# Shaping a nanobody against a bacterial DUF1428 domain-containing protein

Target sequence: MAKRRPKTTRRRPGLSGGRKRVLVVLFVPSVERDGMTAIDQPRWVDGALEMFGRVFGGATAYPKAQGIWRDDERGGALVKDEPVVVHCYTTPADIEDASNLAELGAFCRRMGHNARQGEIGLVVGDEYFAIRDFAEE

Starting nanobody: EVQLVESGGGVVQPGGSLRLSCAASGFTFIFNNLYWYRQAAGIERELIASITLLRTAKYVDSVKGRFTISRDNSENTMYLQMNSLRAEDTGLYYCAASQATDSEIYYYWGQGTLVTVSS

This is the structural model for those sequences.
Amino acid sequence: MAKRRPKTTRRRPGLSGGRKRVLVVLFVPSVERDGMTAIDQPRWVDGALEMFGRVFGGATAYPKAQGIWRDDERGGALVKDEPVVVHCYTTPADIEDASNLAELGAFCRRMGHNARQGEIGLVVGDEYFAIRDFAEE
Amino acid sequence: EVQLVESGGGVVQPGGSLRLSCAASGFTFIFNNLYWYRQAAGIERELIASITLLRTAKYVDSVKGRFTISRDNSENTMYLQMNSLRAEDTGLYYCAASQATDSEIYYYWGQGTLVTVSS
Repeated sequence: MAKRRPKTTRRRPGLSGGRKRVLVVLFVPSVERDGMTAIDQPRWVDGALEMFGRVFGGATAYPKAQGIWRDDERGGALVKDEPVVVHCYTTPADIEDASNLAELGAFCRRMGHNARQGEIGLVVGDEYFAIRDFAEE
Repeated sequence: EVQLVESGGGVVQPGGSLRLSCAASGFTFIFNNLYWYRQAAGIERELIASITLLRTAKYVDSVKGRFTISRDNSENTMYLQMNSLRAEDTGLYYCAASQATDSEIYYYWGQGTLVTVSS
């Protein structure tokens, strides 16, 4: 028996209802975890765009945003940053692909480690993930 | 270190149920597709269920409708609910997580948890 499910409904190609897109958002920080030391943000934004283009078919980076975080490890002090939001809508097939997931994970770990971050923010679909494990693979 | 630890195995009568857990540490769970395999004595390890980060589940025919795979990305834990167990379900159950490199896909494996279905 073939593994592929047979089509059970007739749908117009492309834009017909019921087809899902999956949101992927990566937040590229402007400073190290200390909240003070600038990182090479344009380089990381360029890397993210290239990676998203390669594995997800495209992405948009927005102008620098204004961000603020409460640093609970420093008594609740407010920390400002200027993240760049990089986002795309991709297909379930692309985001579920093991090779694409490995590339996304490697980029997040590399940025987290090399830009001395406490966490990397990533949205996939309707879930937000704070990635903190930057151990090299 | 990457670590996968299975639990929940045991002895159960035919028709019974068990819930297996796989606790992961040392890696970020969402970047890996996850799998349950089983191995009966003297037989090759076989894939029985898989689940993606979007929770898309696939099953082999022999367990479809009886087993349910799920994942809790916030707890880094995968589950296998096994209902209507049969003698042929007896075996060592492994969880696995796949990771791709430039040239190949490889798996991290747990040590396994034993499920025995007997009268």

The site combines target helix residues, among them I95, E96 and L101, with strand residues such as L122, F129 and I131. The nanobody meets it mainly through its binding loops CDR1 and CDR2. Numbering is sequential along each chain and follows no antibody scheme.

None of these binders has been made or tested; all structures and outcomes are computed. Each step starts from the best design so far, and only improvements are carried forward.

## Around target I95 and E96

Binder N33 hydrogen-bonds to the backbone of target E96. What is the binding consequence of N33L?

Prediction: Essentially unaltered binding, so N33 stays. Leucine only grazes target E96 and A98, which suggests the hydrogen bond is dispensable.

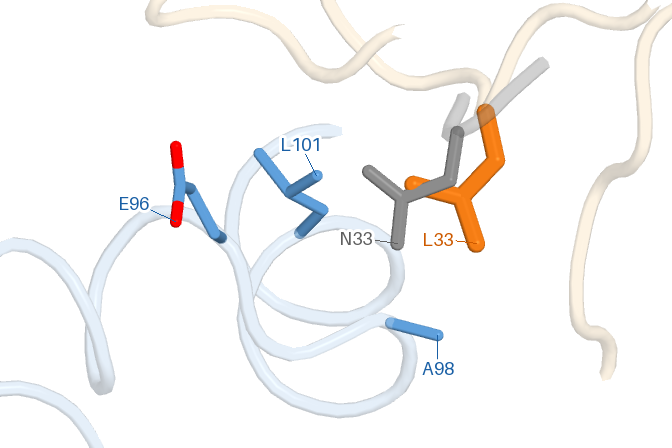
N33L beside target E96, A98 and L101, with the old side chain gray, the new one orange and target residues blue. These views use one predicted model apiece and draw its polar contacts as dashes; a bond that most other predictions lack is treated as absent in the text.

Binder L53 rests against target I95, E96 and L101, while Y107 in CDR3 has no stable contact. Suppose we introduce L53I and Y107Q: what happens to binding?

Prediction: It likely improves, and both mutations are kept. I53 trades target E96 for V124, a more fitting neighbour for a hydrophobic side chain. Q107 pairs backbone to backbone with target A2, and binder Y106 meets target R4. Either mutation could be responsible.

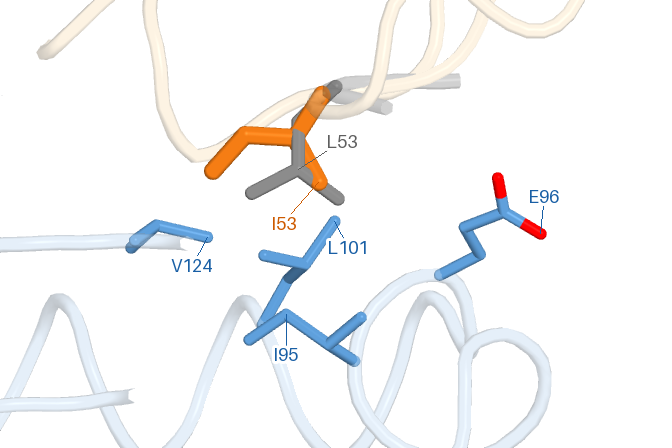
L53I among target I95, E96, L101 and V124.

Binder L54 lies against target V22, P92, I95 and E96, and S98 in CDR3 brushes target A98. Is binding gained or reduced with L54V and S98A?

Prediction: Reduced. Valine no longer reaches V22 or P92, and the alanine has no stable contact. Binder N73 gains a hydrogen bond to target E127, but Y106 leaves target R4. Poorer hydrophobic coverage is a plausible cause.

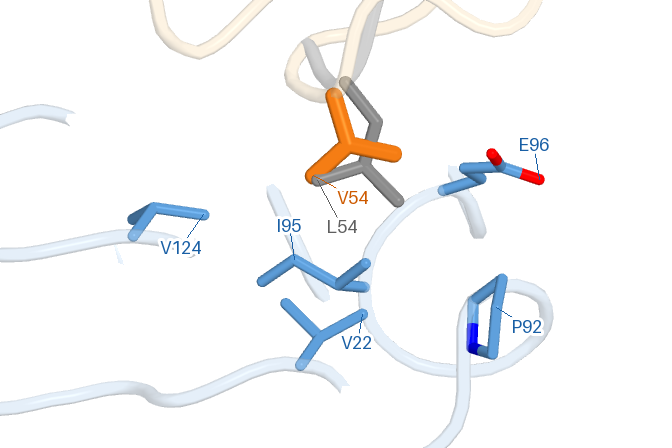
L54V with target V22, P92, I95, E96 and V124.

Binder T52 in CDR2 touches and hydrogen-bonds to target E96; Y108 in CDR3 has no lasting partner. What follows from T52K and Y108H?

Prediction: Reduced binding. Lysine still touches E96 but lacks the hydrogen bond, H108 stays unengaged, and the nanobody shifts. An opposite charge may be a poor substitute for a well-placed hydroxyl.

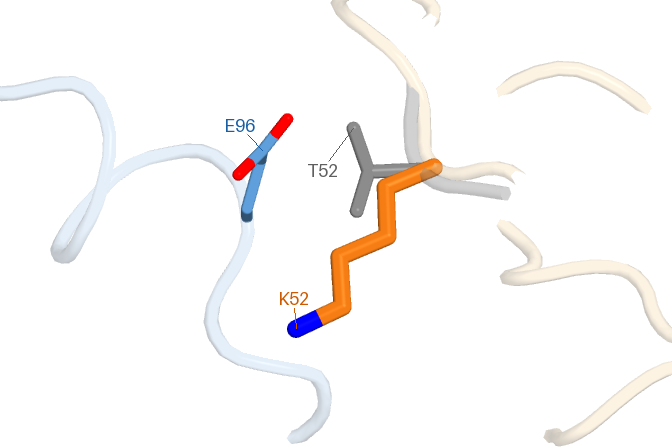
T52K beside target E96.

Binder T56 also hydrogen-bonds to target E96, while S103 in CDR3 skims target P6 and K7. Suppose we make T56Y and S103W: how does binding respond?

Prediction: It probably weakens. Y56 bonds to target R21 instead, and W103 leans on target R4 and R5. The target's highly charged N-terminal stretch may be flexible, making contacts there worth little.

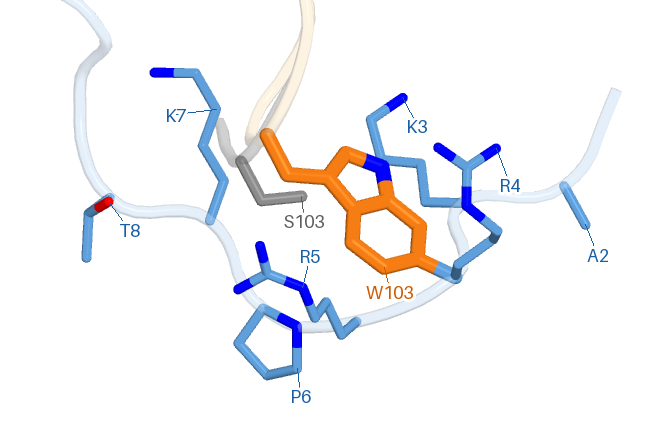
S103W with target A2 through T8.

## CDR1 and CDR3 along the helices and rim

Binder F31 in CDR1 nestles among target L104, G105, C108, L122 and I131, and T52 bonds to target E96. Is binding gained or reduced with F31H and T52K?

Prediction: Greatly reduced. The nanobody cannot be placed reliably, so there are no new contacts to read. Putting a polar ring in a hydrophobic pocket plausibly compounds the loss of the threonine hydroxyl.

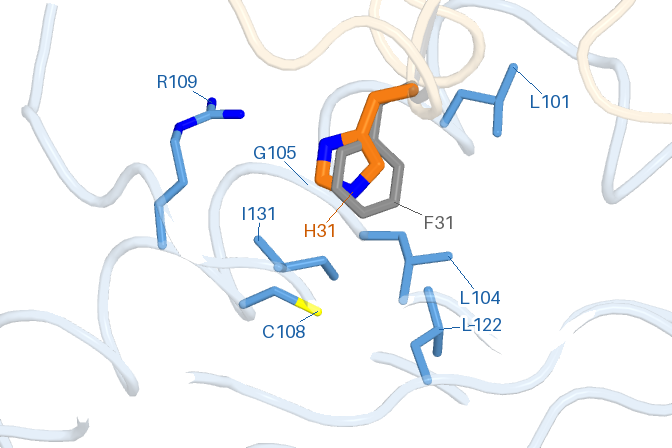
F31H laid onto the earlier pose, with target L101, L104, G105, C108, R109, L122 and I131.

Binder S98 makes only glancing contact with target A98. What does S98D alone do to binding?

Prediction: Enhanced binding, and D98 joins the best design so far. Aspartate sits more firmly against target A98, and binder T28 gains a hydrogen bond to target R109. The gain belongs to this mutation, perhaps through a small resettling of the loops.

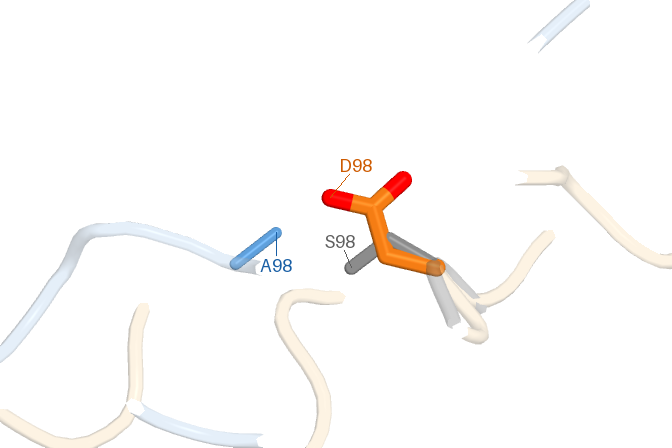
Binder S98D beside target A98.

Binder N33 still bonds to the backbone of target E96, and S103 now has no stable contact. What if we introduce N33G and S103R?

Prediction: Binding probably weakens sharply. Neither new residue holds the target, and binder T28 switches from target R109 to D133. Since leucine is tolerated at 33, the missing bond seems insufficient explanation. Glycine may loosen CDR1, or the target's basic N-terminus may repel arginine.

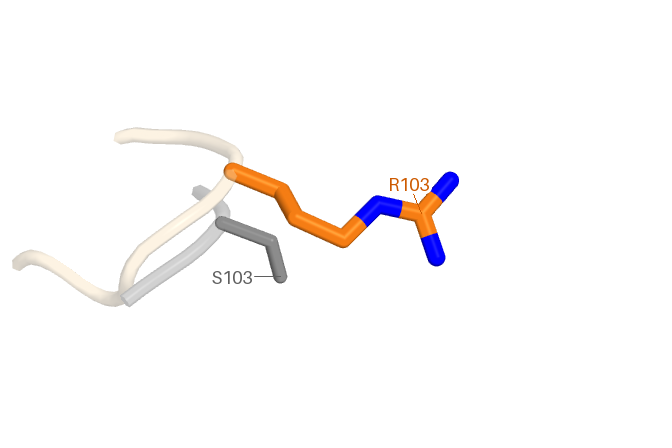
S103R, with the old binder laid onto the new pose and no target residue near enough to draw.

Neither binder N32 in CDR1 nor D102 in CDR3 consistently touches the target. Is binding gained or reduced with N32H and D102A?

Prediction: Gained, and both are carried forward. H32 hydrogen-bonds to target E137, which binder F27 and T28 also now contact; A102 remains free. A new anchor at the target's C-terminus could explain this, though removing the aspartate may contribute.

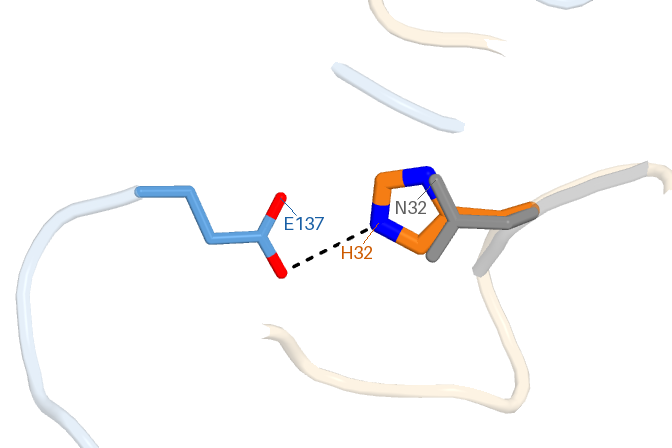
N32H beside target E137.

## The hydrophobic pocket and target E137

Binder F31 now touches target L101 as well as its earlier partners, and L54 covers target V22, P92, I95 and E96. What is the consequence of F31W with L54F?

Prediction: Greatly reduced binding. No trustworthy arrangement of the complex emerges. Enlarging both side chains together may crowd the interface.

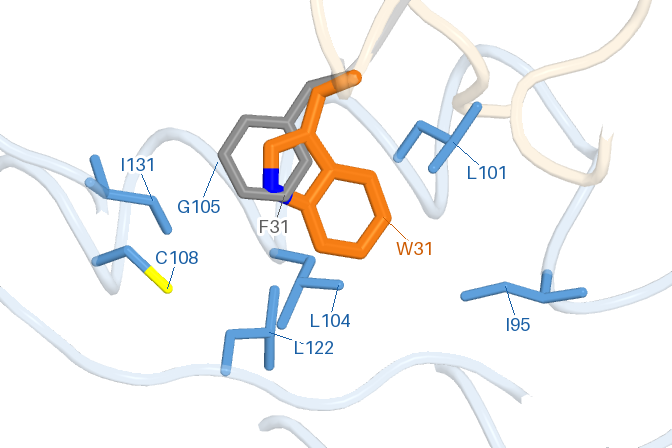
F31W laid onto the earlier pose, with target I95, L101, L104, G105, C108, L122 and I131.

Binder T28 hydrogen-bonds to target E137 through both backbone and side chain. Suppose we make T28P: what happens?

Prediction: Binding probably weakens. Proline lies against target R109, the nanobody shifts, and binder F27 and H32 also lose E137. Proline has neither a backbone NH nor a hydroxyl, which likely unravels this anchor.

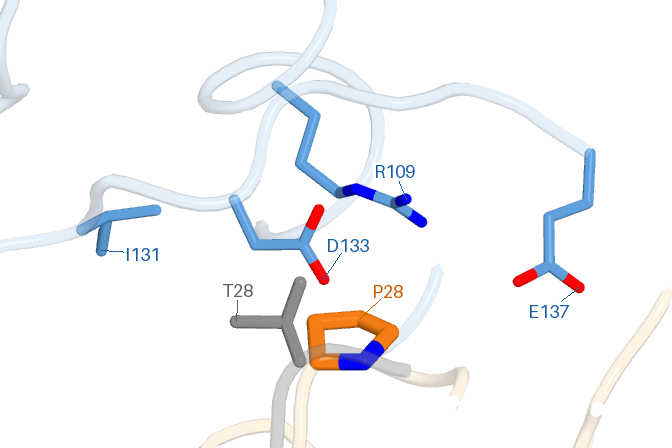
T28P with target R109, I131, D133 and E137.

Binder F27 rests on target E137, and F31 fills its pocket. Is binding gained or reduced with F27H and F31W?

Prediction: Reduced. H27 retains E137, and W31 keeps the pocket contacts except target L101, but binder T28 moves from target E137 to D133. Tryptophan can apparently enter, perhaps by displacing CDR1, although this step cannot separate the two mutations.

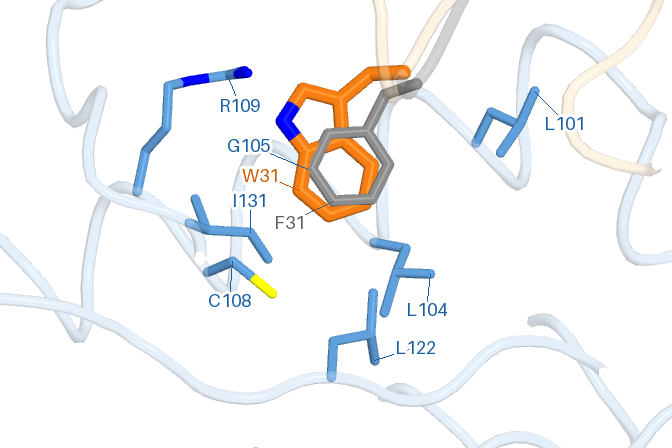
F31W among target L101, L104, G105, C108, R109, L122 and I131.

Binder F31 bridges the pocket's helix and strand walls, while E104 in CDR3 has no regular partner. What follows from F31V and E104Y?

Prediction: Reduced binding. Valine only skims target L101, G105, L122 and I131. Binder Y104 meets target R4, and I105 forms a backbone hydrogen bond with target R5, but such gains seem not to repay an underfilled pocket.

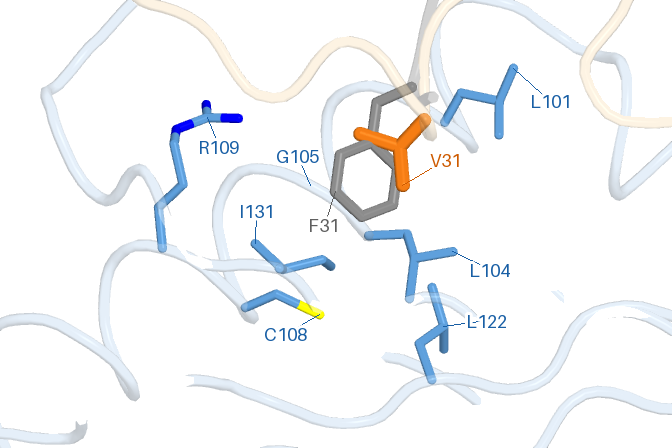
F31V among target L101, L104, G105, C108, R109, L122 and I131.

## Target E96, A98 and the neighbouring strands

Binder T56 hydrogen-bonds to target E96, and I105 in CDR3 touches target A98. What if we introduce T56K and I105V?

Prediction: Probably little change, and neither is kept. V105 preserves the A98 contact, while K56 merely brushes E96. The hydrogen bond from 56 therefore appears nonessential.

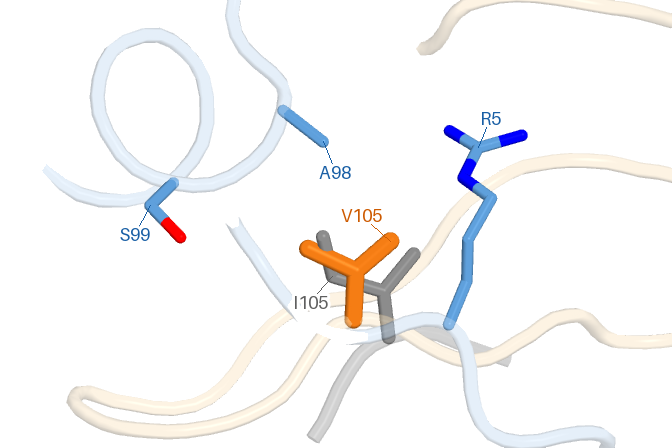
I105V with target R5, A98 and S99.

Binder I30 lies across target F129 and I131, and N33 bonds to the target's E96 backbone. Is binding gained or reduced with I30L and N33S?

Prediction: Reduced. Leucine keeps both partners, but serine scarcely reaches E96. Binder T28 loses its side-chain bond to target E137, and binder A100 replaces D98 against target A98. Less bulk at 33 or altered branching at 30 may unsettle the loops.

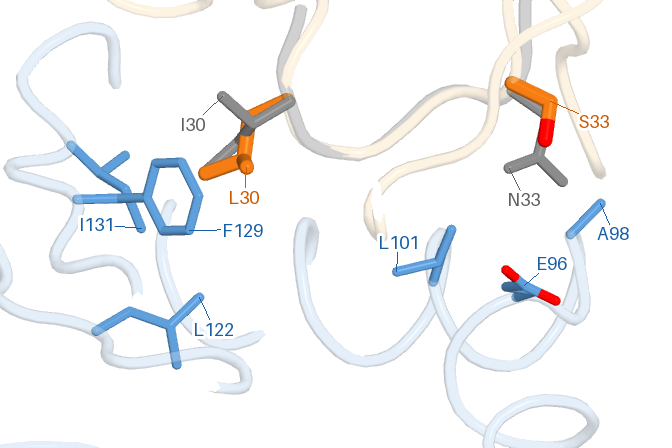
I30L and N33S with target E96, A98, L101, L122, F129 and I131.

Binder I53 contacts target I95, L101 and V124, and I105 contacts target A98. What is the consequence of I53V with I105A?

Prediction: Reduced binding. V53 touches target E96 and L101 but loses I95 and V124. A105 only grazes target R5 and P6, while binder A100 picks up target A98. The shorter side chains probably bury less hydrophobic surface.

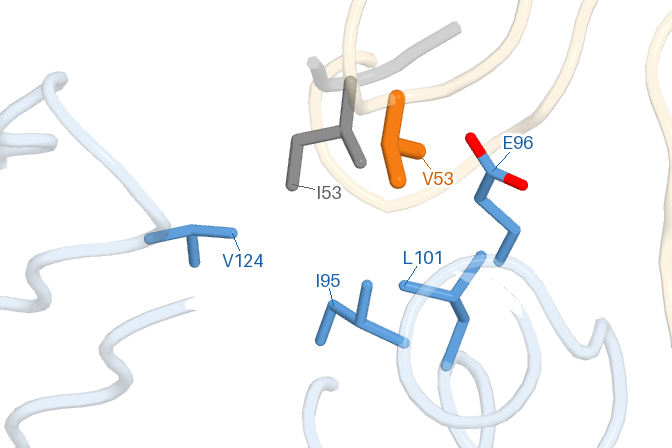
I53V among target I95, E96, L101 and V124.

## The whole interface

The best design overall carries N32H, L53I, S98D, D102A and Y107Q. It is predicted to bind far better than the start, with a confidently modelled interface.

Final nanobody: EVQLVESGGGVVQPGGSLRLSCAASGFTFIFHNLYWYRQAAGIERELIASITILRTAKYVDSVKGRFTISRDNSENTMYLQMNSLRAEDTGLYYCAADQATASEIYQYWGQGTLVTVSS

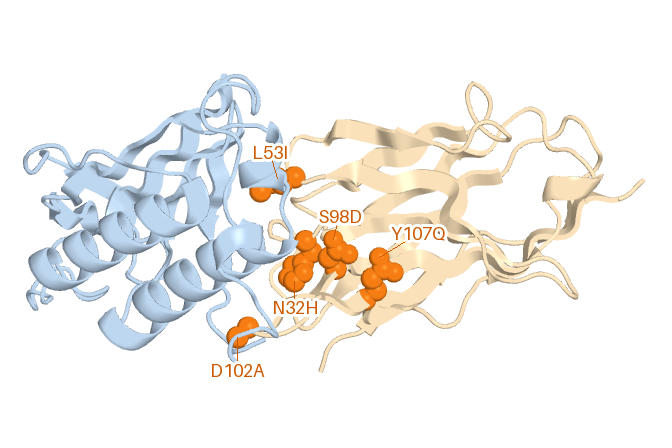
The final complex, with the target pale blue, the binder pale orange and side chains that differ from the start as orange spheres.

What does this target want? The predictions favor a closely fitted hydrophobic core: binder F31 in the pocket between helix and strands, I30 on target F129 and I131, I53 reaching target V124, and L54 covering target V22 and P92.

Around that core they favor hydrogen-bond donors, with binder T52 facing target E96, and T28 and H32 facing target E137. Aspartate is preferred to serine at binder 98, and R55 retains a salt bridge to target E127, though no step probes it. The bonds from binder 33 and 56 look negotiable.

The predictions argue against proline at binder 28. Less certainly, because these mutations come in pairs, they disfavor resizing 31 or 54, a polar ring at 31, lysine at 52, and shrinking 33 or 53. Extra contacts with the target's N-terminus are not expected to rescue a poorly fitted core.